Tuning a minibinder against a DUF4198 domain-containing protein

Target, a DUF4198 domain-containing protein from Hymenobacteraceae: MRLSKFIMLLSSLLLLETAAYAHALWIETTATGKAGQAHQVKVFYGEFELNNLEPIEKWYADVKTFKLWLTHPNGQQEQITVTPAQDHFTATFTPKTAGQYQLHVNHLTGEVAGTTVYEFNSSATVAVGSEKVNKPVITASKTLTLQLPDTKTPQVKKPLTVNSFYPDGAAKELEITVMSPAGWQRKVNSGTQGQATFTPEWSGKYLLEAQHKENTTGERNGKPYQSIYKISTLQVVVK

Starting minibinder, 66 residues: MAALTSEELVENLELNKRYRWIAERLSEAEIEAAYQAVVAANGGNPDLSEDEYRQYLERVERLARQ

Predicted starting complex, target first:
């Protein structure tokens, strides 16, 4: 389907959603770590496919006030201090034990844009040690989440499954955008099981992005809203 | 990557903010021809490498600027 002509007609009527569709927040970190060694984390905001990193003072609304959370293999959560740079934030944590660590951001902005509040989310998994990973640890998720089913290194030309879920179960029939290196994109669907599959064509950094508009009313800092627009990401590094 | 249809090539340019202006200036046939030229120049395999896909993007950008 040719989308450009349809978008031109709808974009004149639905301008508020265009800005949110163009930007995302994502966590970048190495998927494996070592006990006792500081592990580096970066958080970006912008358009992954454009390699467009925004200076933090220009980040939408209060997105730069996000909190970064780490869930330990035993389910304990801690907030990690983030340090601003020019166009991203850095953080470190030093894992003490082997196992699967989960990083996440869940940020509901304080601004109401028209009748919509934007929620920026990202997740990442860090496998520590040589032990096999039992299962993802998902104890802090309060929103739409994308996650790999295990800690195996994704490989070029091998099908890769991505799980999508809400705190209460699988996120079914969800459209997930796969942003490949060099700007190639495609969309996949999570189907009836909350699982989407794609085959990476090239090695490098991919970003998976899902969006969901939740129709719900409320107030945010004294302003009414009628929907929450959720944008959730997962970076995948393919070898 | 697997062989792409002209519709998929156009859709990808339209979805990418950097390249959308190219899709507004080139016909689907022109975009397809640029893709096939890169395939031919690189041994006829439509399963482009990342570098070959970048070559395709550079070609359509040049054509759109004419």
């Amino acid at each position: 389907m040719r989308l450009s002509k349809f978008i031109m007609l709808l974009s004149s009527l639905l301008l508020l959603e265009t800005a949110a569709y163009a930007h995302a927040l994502w966590i970048e970190t190495t998927a494996t770590g070592k006990a006792g060694q500081a592990h580096q984390v970066k958080v970006f905001y912008g358009e992954f496919e454009l390699n467009n990193l925004e200076p933090i003072e220009k980040w939408y609304a209060d997105v730069k006030t996000f909190k970064l959370w780490l869930t330990h293999p035993n389910g304990q959560q801690e907030q990690i201090t983030v340090t601003p740079a020019q166009d991203h934030f850095t953080a470190t944590f030093t894992p003490k034990t082997a196992g699967q660590y989960q990083l996440h951001v869940n940020h509901l902005t304080g601004e109401v844009a028209g009748t919509t509040v934007y929620e920026f989310n990202s997740s990442a998994t860090v496998a520590v040690g040589s032990e096999k990973v039992n299962k993802p640890v998902i104890t802090a998720s309060k929103t739409l989440t994308l996650q790999l089913p295990d800690t195996k290194t994704p490989q070029v030309k091998k099908p890769l499954t991505v799980n999508s879920f809400y705190p209460d179960g699988a996120a079914k029939e969800l459209e997930i955008t796969v942003m490949s290196p060099a700007g190639w994109q495609r969309k996949v669907n999570s189907g009836t099981q909350g699982q989407a599959t794609f085959t990476p064509e090239w090695s490098g950094k991919y970003l998976l992005e899902a969006q969901h508009k939740e129709n719900t009313t409320g107030e945010r800092n004294g302003k009414p809203y009628q929907s929450i627009y959720k944008i959730s990401t997962l970076q995948v590094v393919v070898k | 990557m697997a062989a792409l249809t002209s519709e998929e090539l156009v859709e990808n340019l339209e979805l990418n903010k950097r390249y959308r202006w190219i899709a507004e200036r080139l016909s689907e046939a022109e975009i397809e021809a640029a893709y096939q030229a890169v395939v031919a120049a690189n041994g006829g395999n439509p399963d482009l490498s990342e570098d070959e896909y970048r070559q395709y993007l550079e070609r359509v950008e040049r054509l759109a600027r004419q």

The site centred on the target's Trp184 and Trp202. Binder Met1 and Tyr53 lay against both rings, Asn12 hydrogen-bonded to the backbone of target Gln185, and the backbone of binder Leu48 bonded to Trp202. Binder Lys17 and Asp47 formed salt bridges with target Glu47 and Lys157, respectively.

All structures and binding effects here were computed, so however plausible, they remain unmeasured predictions. Each round mutated the best design so far, called the parent.

1. Tyr53Leu was predicted to bind far worse than the parent. In the binder's fourth helix, Tyr53 had rested against target Trp184 and Trp202, and with leucine no reliable pose emerged. Leucine is hydrophobic but shorter and not flat, so it probably could not replace a ring between two tryptophans.

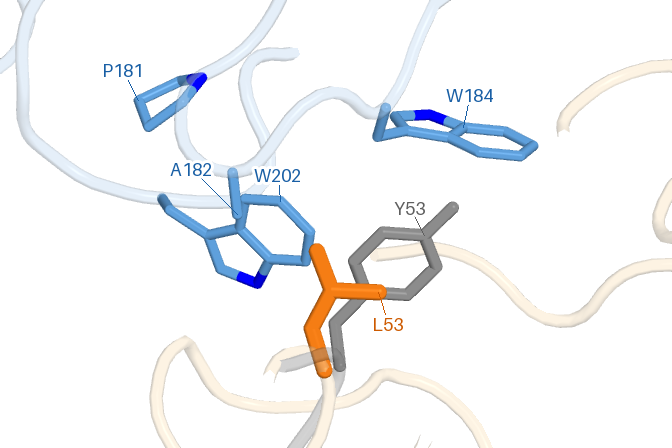
Tyr53Leu overlaid on the parent's pose near target Trp184 and Trp202, with the old side chain gray, the new one orange and target residues blue. Only one of the repeated predictions is pictured each time, with dashes for its possible hydrogen bonds; some don't hold up in repeat predictions, and the text doesn't count them.

2. Met1Ala came out far behind in the prediction. The binder's N-terminal methionine had reached from its loop to target Trp184, Glu201 and Trp202, whereas the alanine variant could not be placed with confidence. A long, flexible, sulfur-containing side chain fits well against aromatic rings, and a methyl group likely left that space empty.

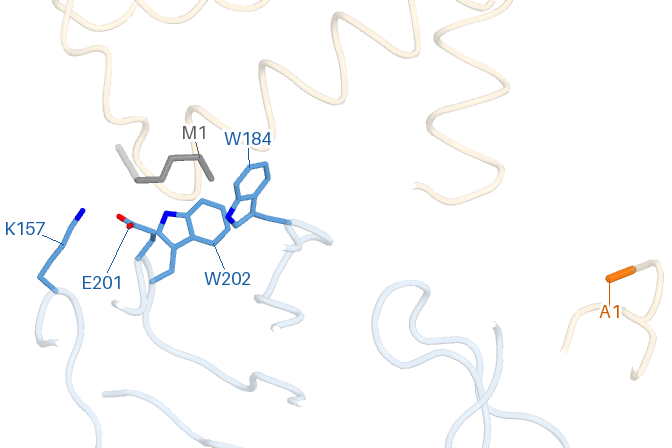
Met1Ala on the parent's pose, with target Trp184, Glu201 and Trp202.

3. Glu28Tyr scored about level with the parent. This glutamate, in the binder's third helix, had no lasting contact with the target. Tyrosine touched the target's own Met1 and Lys5, outside the main site, but that brought no predicted gain and the starting design stayed the parent.

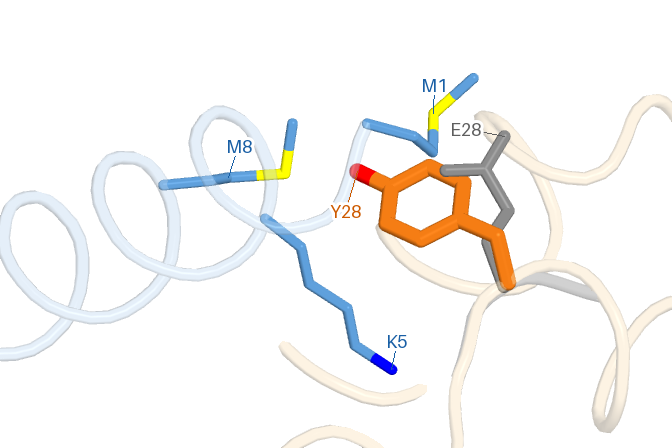
Glu28Tyr, with the old binder overlaid on the new pose, near target Met1, Lys5 and Met8.

4. Glu50Ala was a better predicted binder and became the parent. In the fourth helix, the glutamate had leaned on target Ala182 and Trp202; alanine kept only Trp202, and the pose shifted. Binder Leu15 gained contact with target Gln185, Asn16 with target Glu49, and Lys17 with target Ala22, although Lys17 lost its salt bridge to target Glu47. A carboxylate is costly to strip of water beside nonpolar groups, so removing it may have let the binder settle more comfortably.

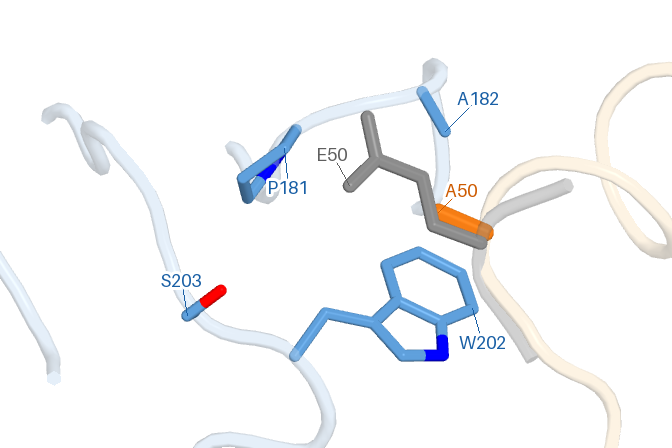
Glu50Ala beside target Pro181, Ala182 and Trp202.

5. Met1Arg scored far below the new parent. Methionine had still been lying against target Trp184 and Trp202, and arginine gave no trustworthy pose. Arginine has the length that alanine lacked and can stack on tryptophan, but it ends in a bulky charged group. Together, the two mutations suggested a need for both reach and nonpolar character.

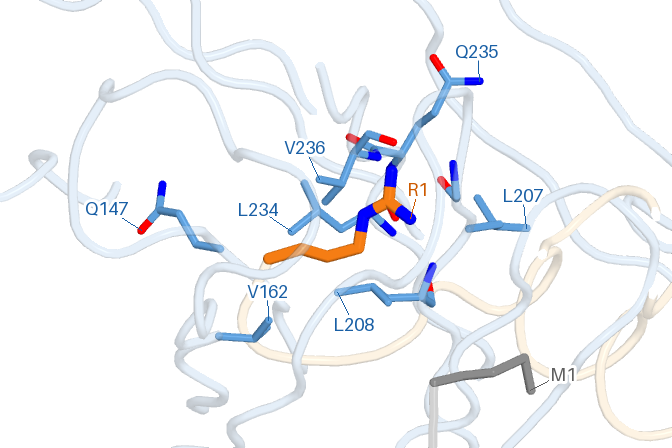
Met1Arg on the parent's pose, with target residues including Tyr206, Leu207 and Leu208.

6. Ala50Gln left predicted binding essentially unchanged, and alanine stayed. Glutamine added target Pro181 and Ala182 to the Trp202 contact and hydrogen-bonded to the backbone of target Ser203. Since glutamine is about the size of glutamate yet matched alanine, the original residue's drawback was more likely its charge than its bulk.

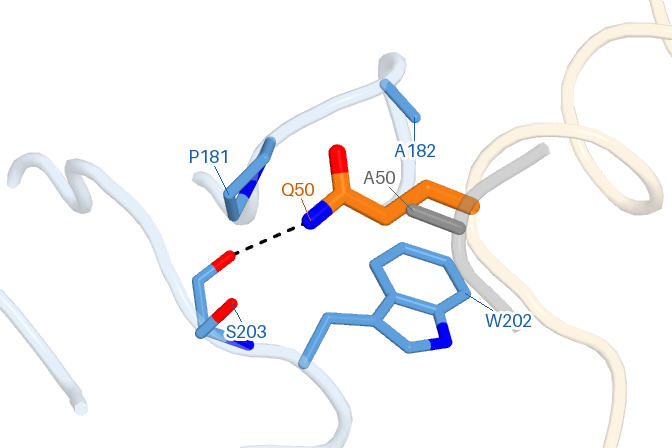
Ala50Gln among target Pro181, Ala182, Trp202 and Ser203.

7. For Asp47Glu, the predicted effect was negative. Both acids formed a salt bridge from this binder loop to target Lys157, while elsewhere binder Lys17 lost touch with target Ala22. The contacts did not clearly account for the decline, though the extra methylene may have made the bridge floppier or nudged the loop.

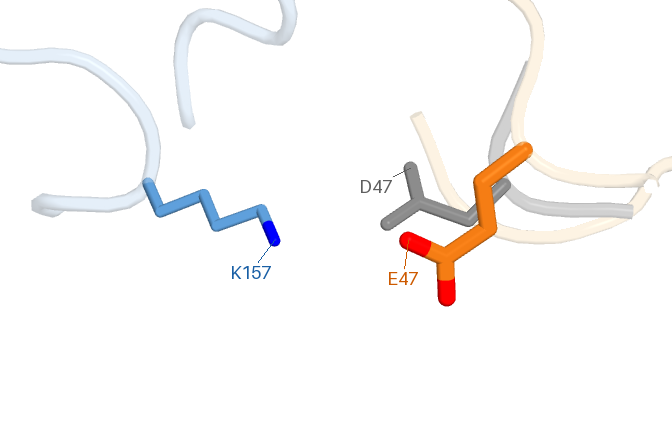
Asp47Glu facing target Lys157.

8. Tyr53Pro was a far poorer predicted binder. Tyrosine had spanned target Trp184 and Trp202, but proline touched only Trp184, in a different pose. As with leucine, the aromatic ring was gone. Proline also lacks the backbone NH that a helix uses for hydrogen bonding, so it may have distorted the fourth helix too.

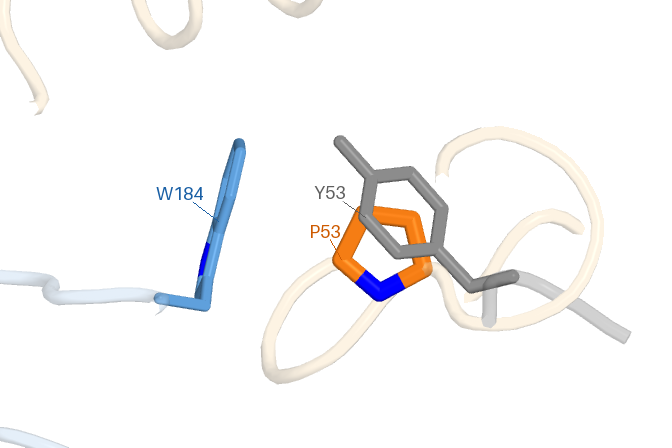
Tyr53Pro near target Trp184, with the old binder overlaid on the new pose.

9. Ala50Val made no real difference to the prediction and was not kept. Valine retained target Trp202 and added Pro181, while binder Leu15 lost target Lys187 and binder Lys17 lost target Ala22. With alanine, glutamine and valine all level, this position appeared to accept uncharged side chains of quite different shapes.

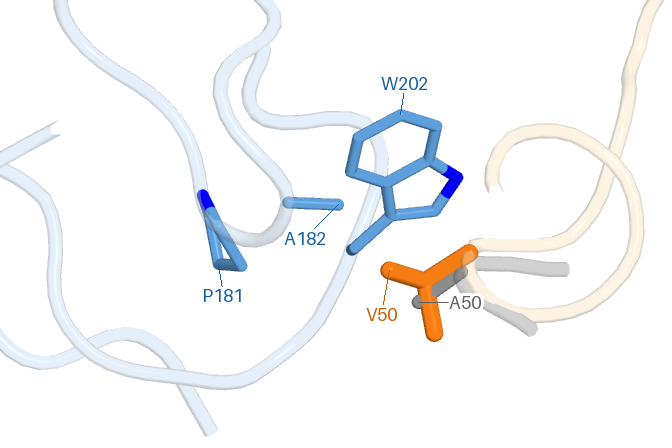
Ala50Val next to target Pro181, Ala182 and Trp202.

10. Asn12Tyr fell far behind the parent in the prediction. From the binder's first helix, asparagine had touched target Trp184 and hydrogen-bonded to the backbone of Gln185. The tyrosine variant had no dependable pose. A residue that bonds to a strand's backbone sits close to it, and a large ring probably had no room there.

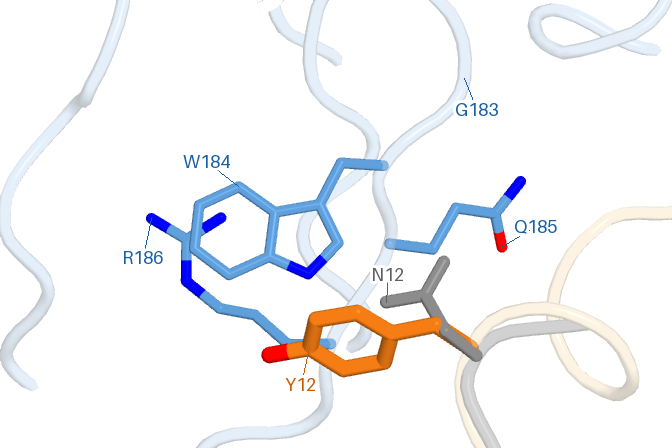
Asn12Tyr on the parent's pose, along target Gly183, Trp184, Gln185 and Arg186.

11. With Ser49Met, the design was predicted to bind far worse. The serine, in the loop before the binder's fourth helix, had only grazed target Trp202, and methionine left the placement uncertain. So light a contact did not explain so large a drop. Serine often caps the start of a helix, and losing such a cap might have disturbed the neighbouring binder residues Asp47 and Leu48.

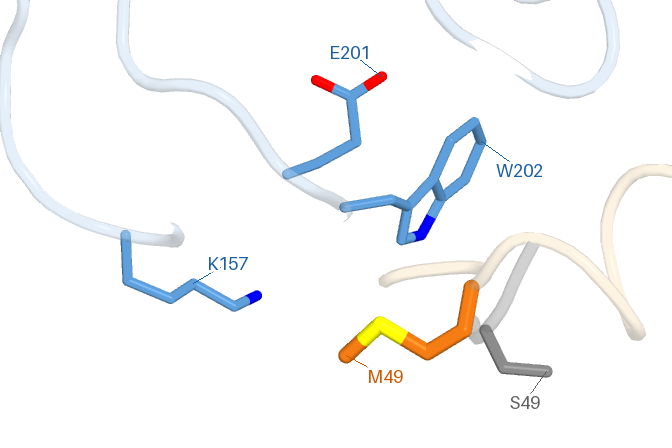
Ser49Met on the parent's pose, near target Lys157, Glu201 and Trp202.

12. Glu28Arg came out ahead in the prediction and was carried forward alongside Glu50Ala. Neither residue at this third-helix position held a steady contact with the target. Elsewhere, binder Lys17 regained its salt bridge to target Glu47 while losing Ala22, and binder Arg54 hydrogen-bonded to the backbone of target Pro181. The effect was presumably indirect. Tyrosine had removed the acid with no gain, albeit on an earlier parent, so the positive charge may have mattered.

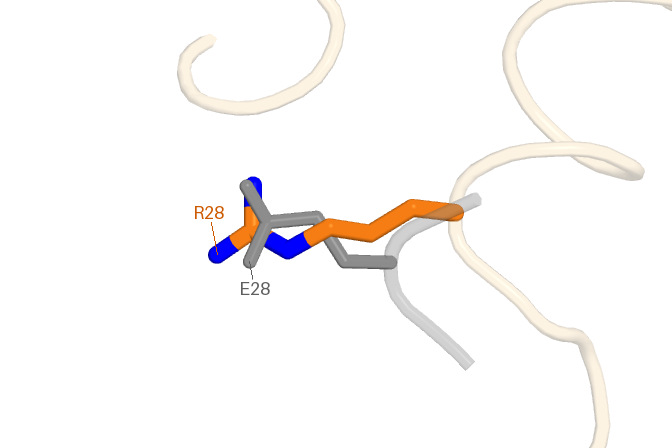
Glu28Arg, with no target residue near enough to be drawn.

13. Tyr53Phe scored on a par with the parent, which kept its tyrosine. Phenylalanine made the same contacts with target Trp184 and Trp202. This isolated the hydroxyl as dispensable in the prediction and pointed to the ring as the useful part.

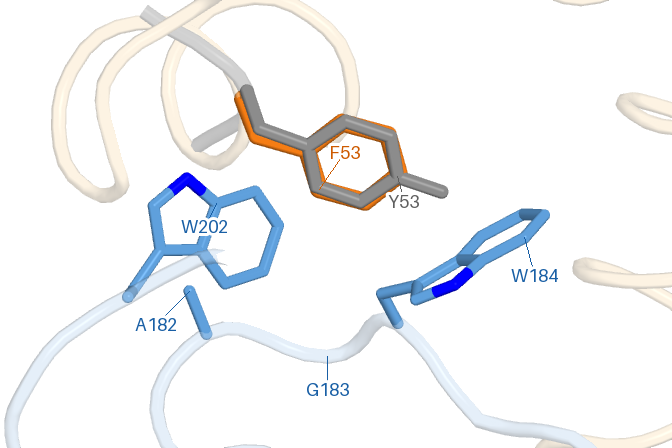
Tyr53Phe against target Trp184 and Trp202.

14. Tyr53Leu, now on the parent carrying Glu28Arg + Glu50Ala, again scored far below its parent. The tyrosine's contact with target Trp184 and Trp202 gave way to a model with no convincing pose. The gains elsewhere had apparently not relieved the need for an aromatic side chain here.

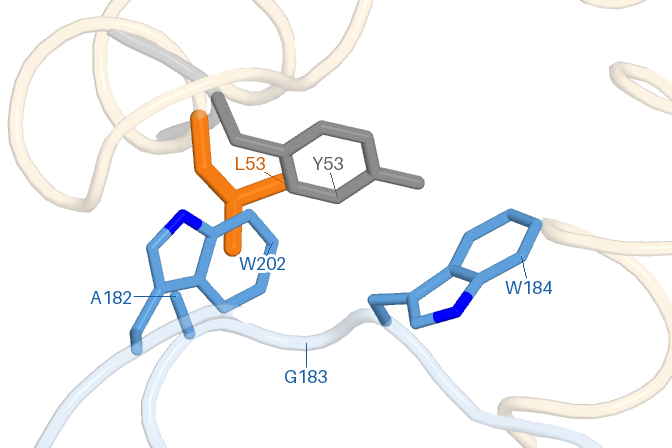
Tyr53Leu on the current parent's pose, with target Ala182, Gly183, Trp184 and Trp202.

15. Asn12Ser was predicted to bind better and was kept. Serine gave up asparagine's contact with target Trp184 but preserved the hydrogen bond to the Gln185 backbone. The backbone of binder Lys17 gained a hydrogen bond to target Glu49 and binder Tyr53 reached target Ala182, while binder Arg54 lost its bond to target Pro181. Given the tyrosine result, a likely reading is that this tight spot suited a smaller residue that could still bond to the strand.

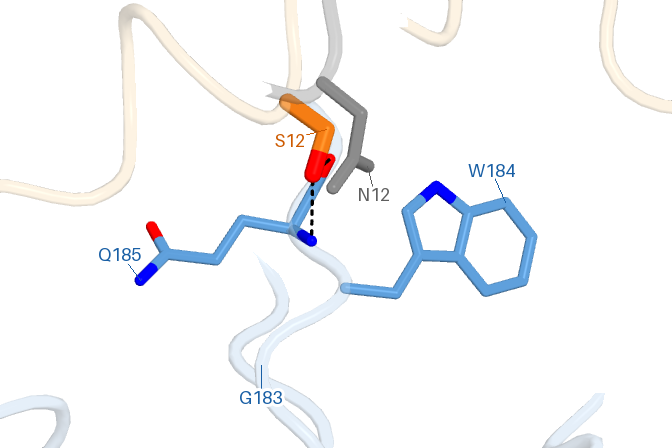
Asn12Ser beside target Gly183, Trp184 and Gln185.

The best design overall carried Asn12Ser + Glu28Arg + Glu50Ala. It was a far better predicted binder than the starting design, with a confidently modelled interface.

Final sequence: MAALTSEELVESLELNKRYRWIAERLSRAEIEAAYQAVVAANGGNPDLSADEYRQYLERVERLARQ

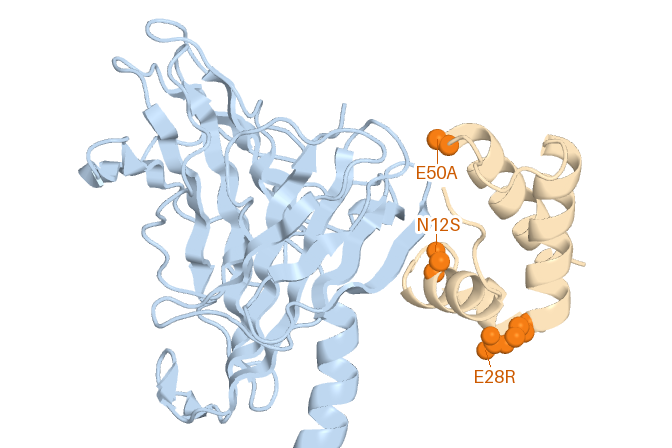
The whole final complex, with the target pale blue, the binder pale orange and the side chains that differ from the start as orange spheres.

For this target, the predictions favored covering Trp184 and Trp202 with a long nonpolar side chain at binder position 1 (methionine) and an aromatic ring at 53 (tyrosine or phenylalanine). At binder position 12 they favored a small polar residue that bonds to the target's Gln185 backbone, with serine the best tried. They also preferred an uncharged residue at 50, aspartate at 47 opposite target Lys157, serine at 49 and, for less clear reasons, arginine at 28. Binder Leu15 through Arg18 supplied further contacts, including the salt bridge to target Glu47, but were never mutated.

The changes to avoid, by the same predictions, were shortening or charging binder position 1, removing the ring at 53, adding bulk at 12 or 49, lengthening the acid at 47 and putting glutamate at 50. Extra contacts from positions 28 and 50 were not in themselves enough to improve predicted binding.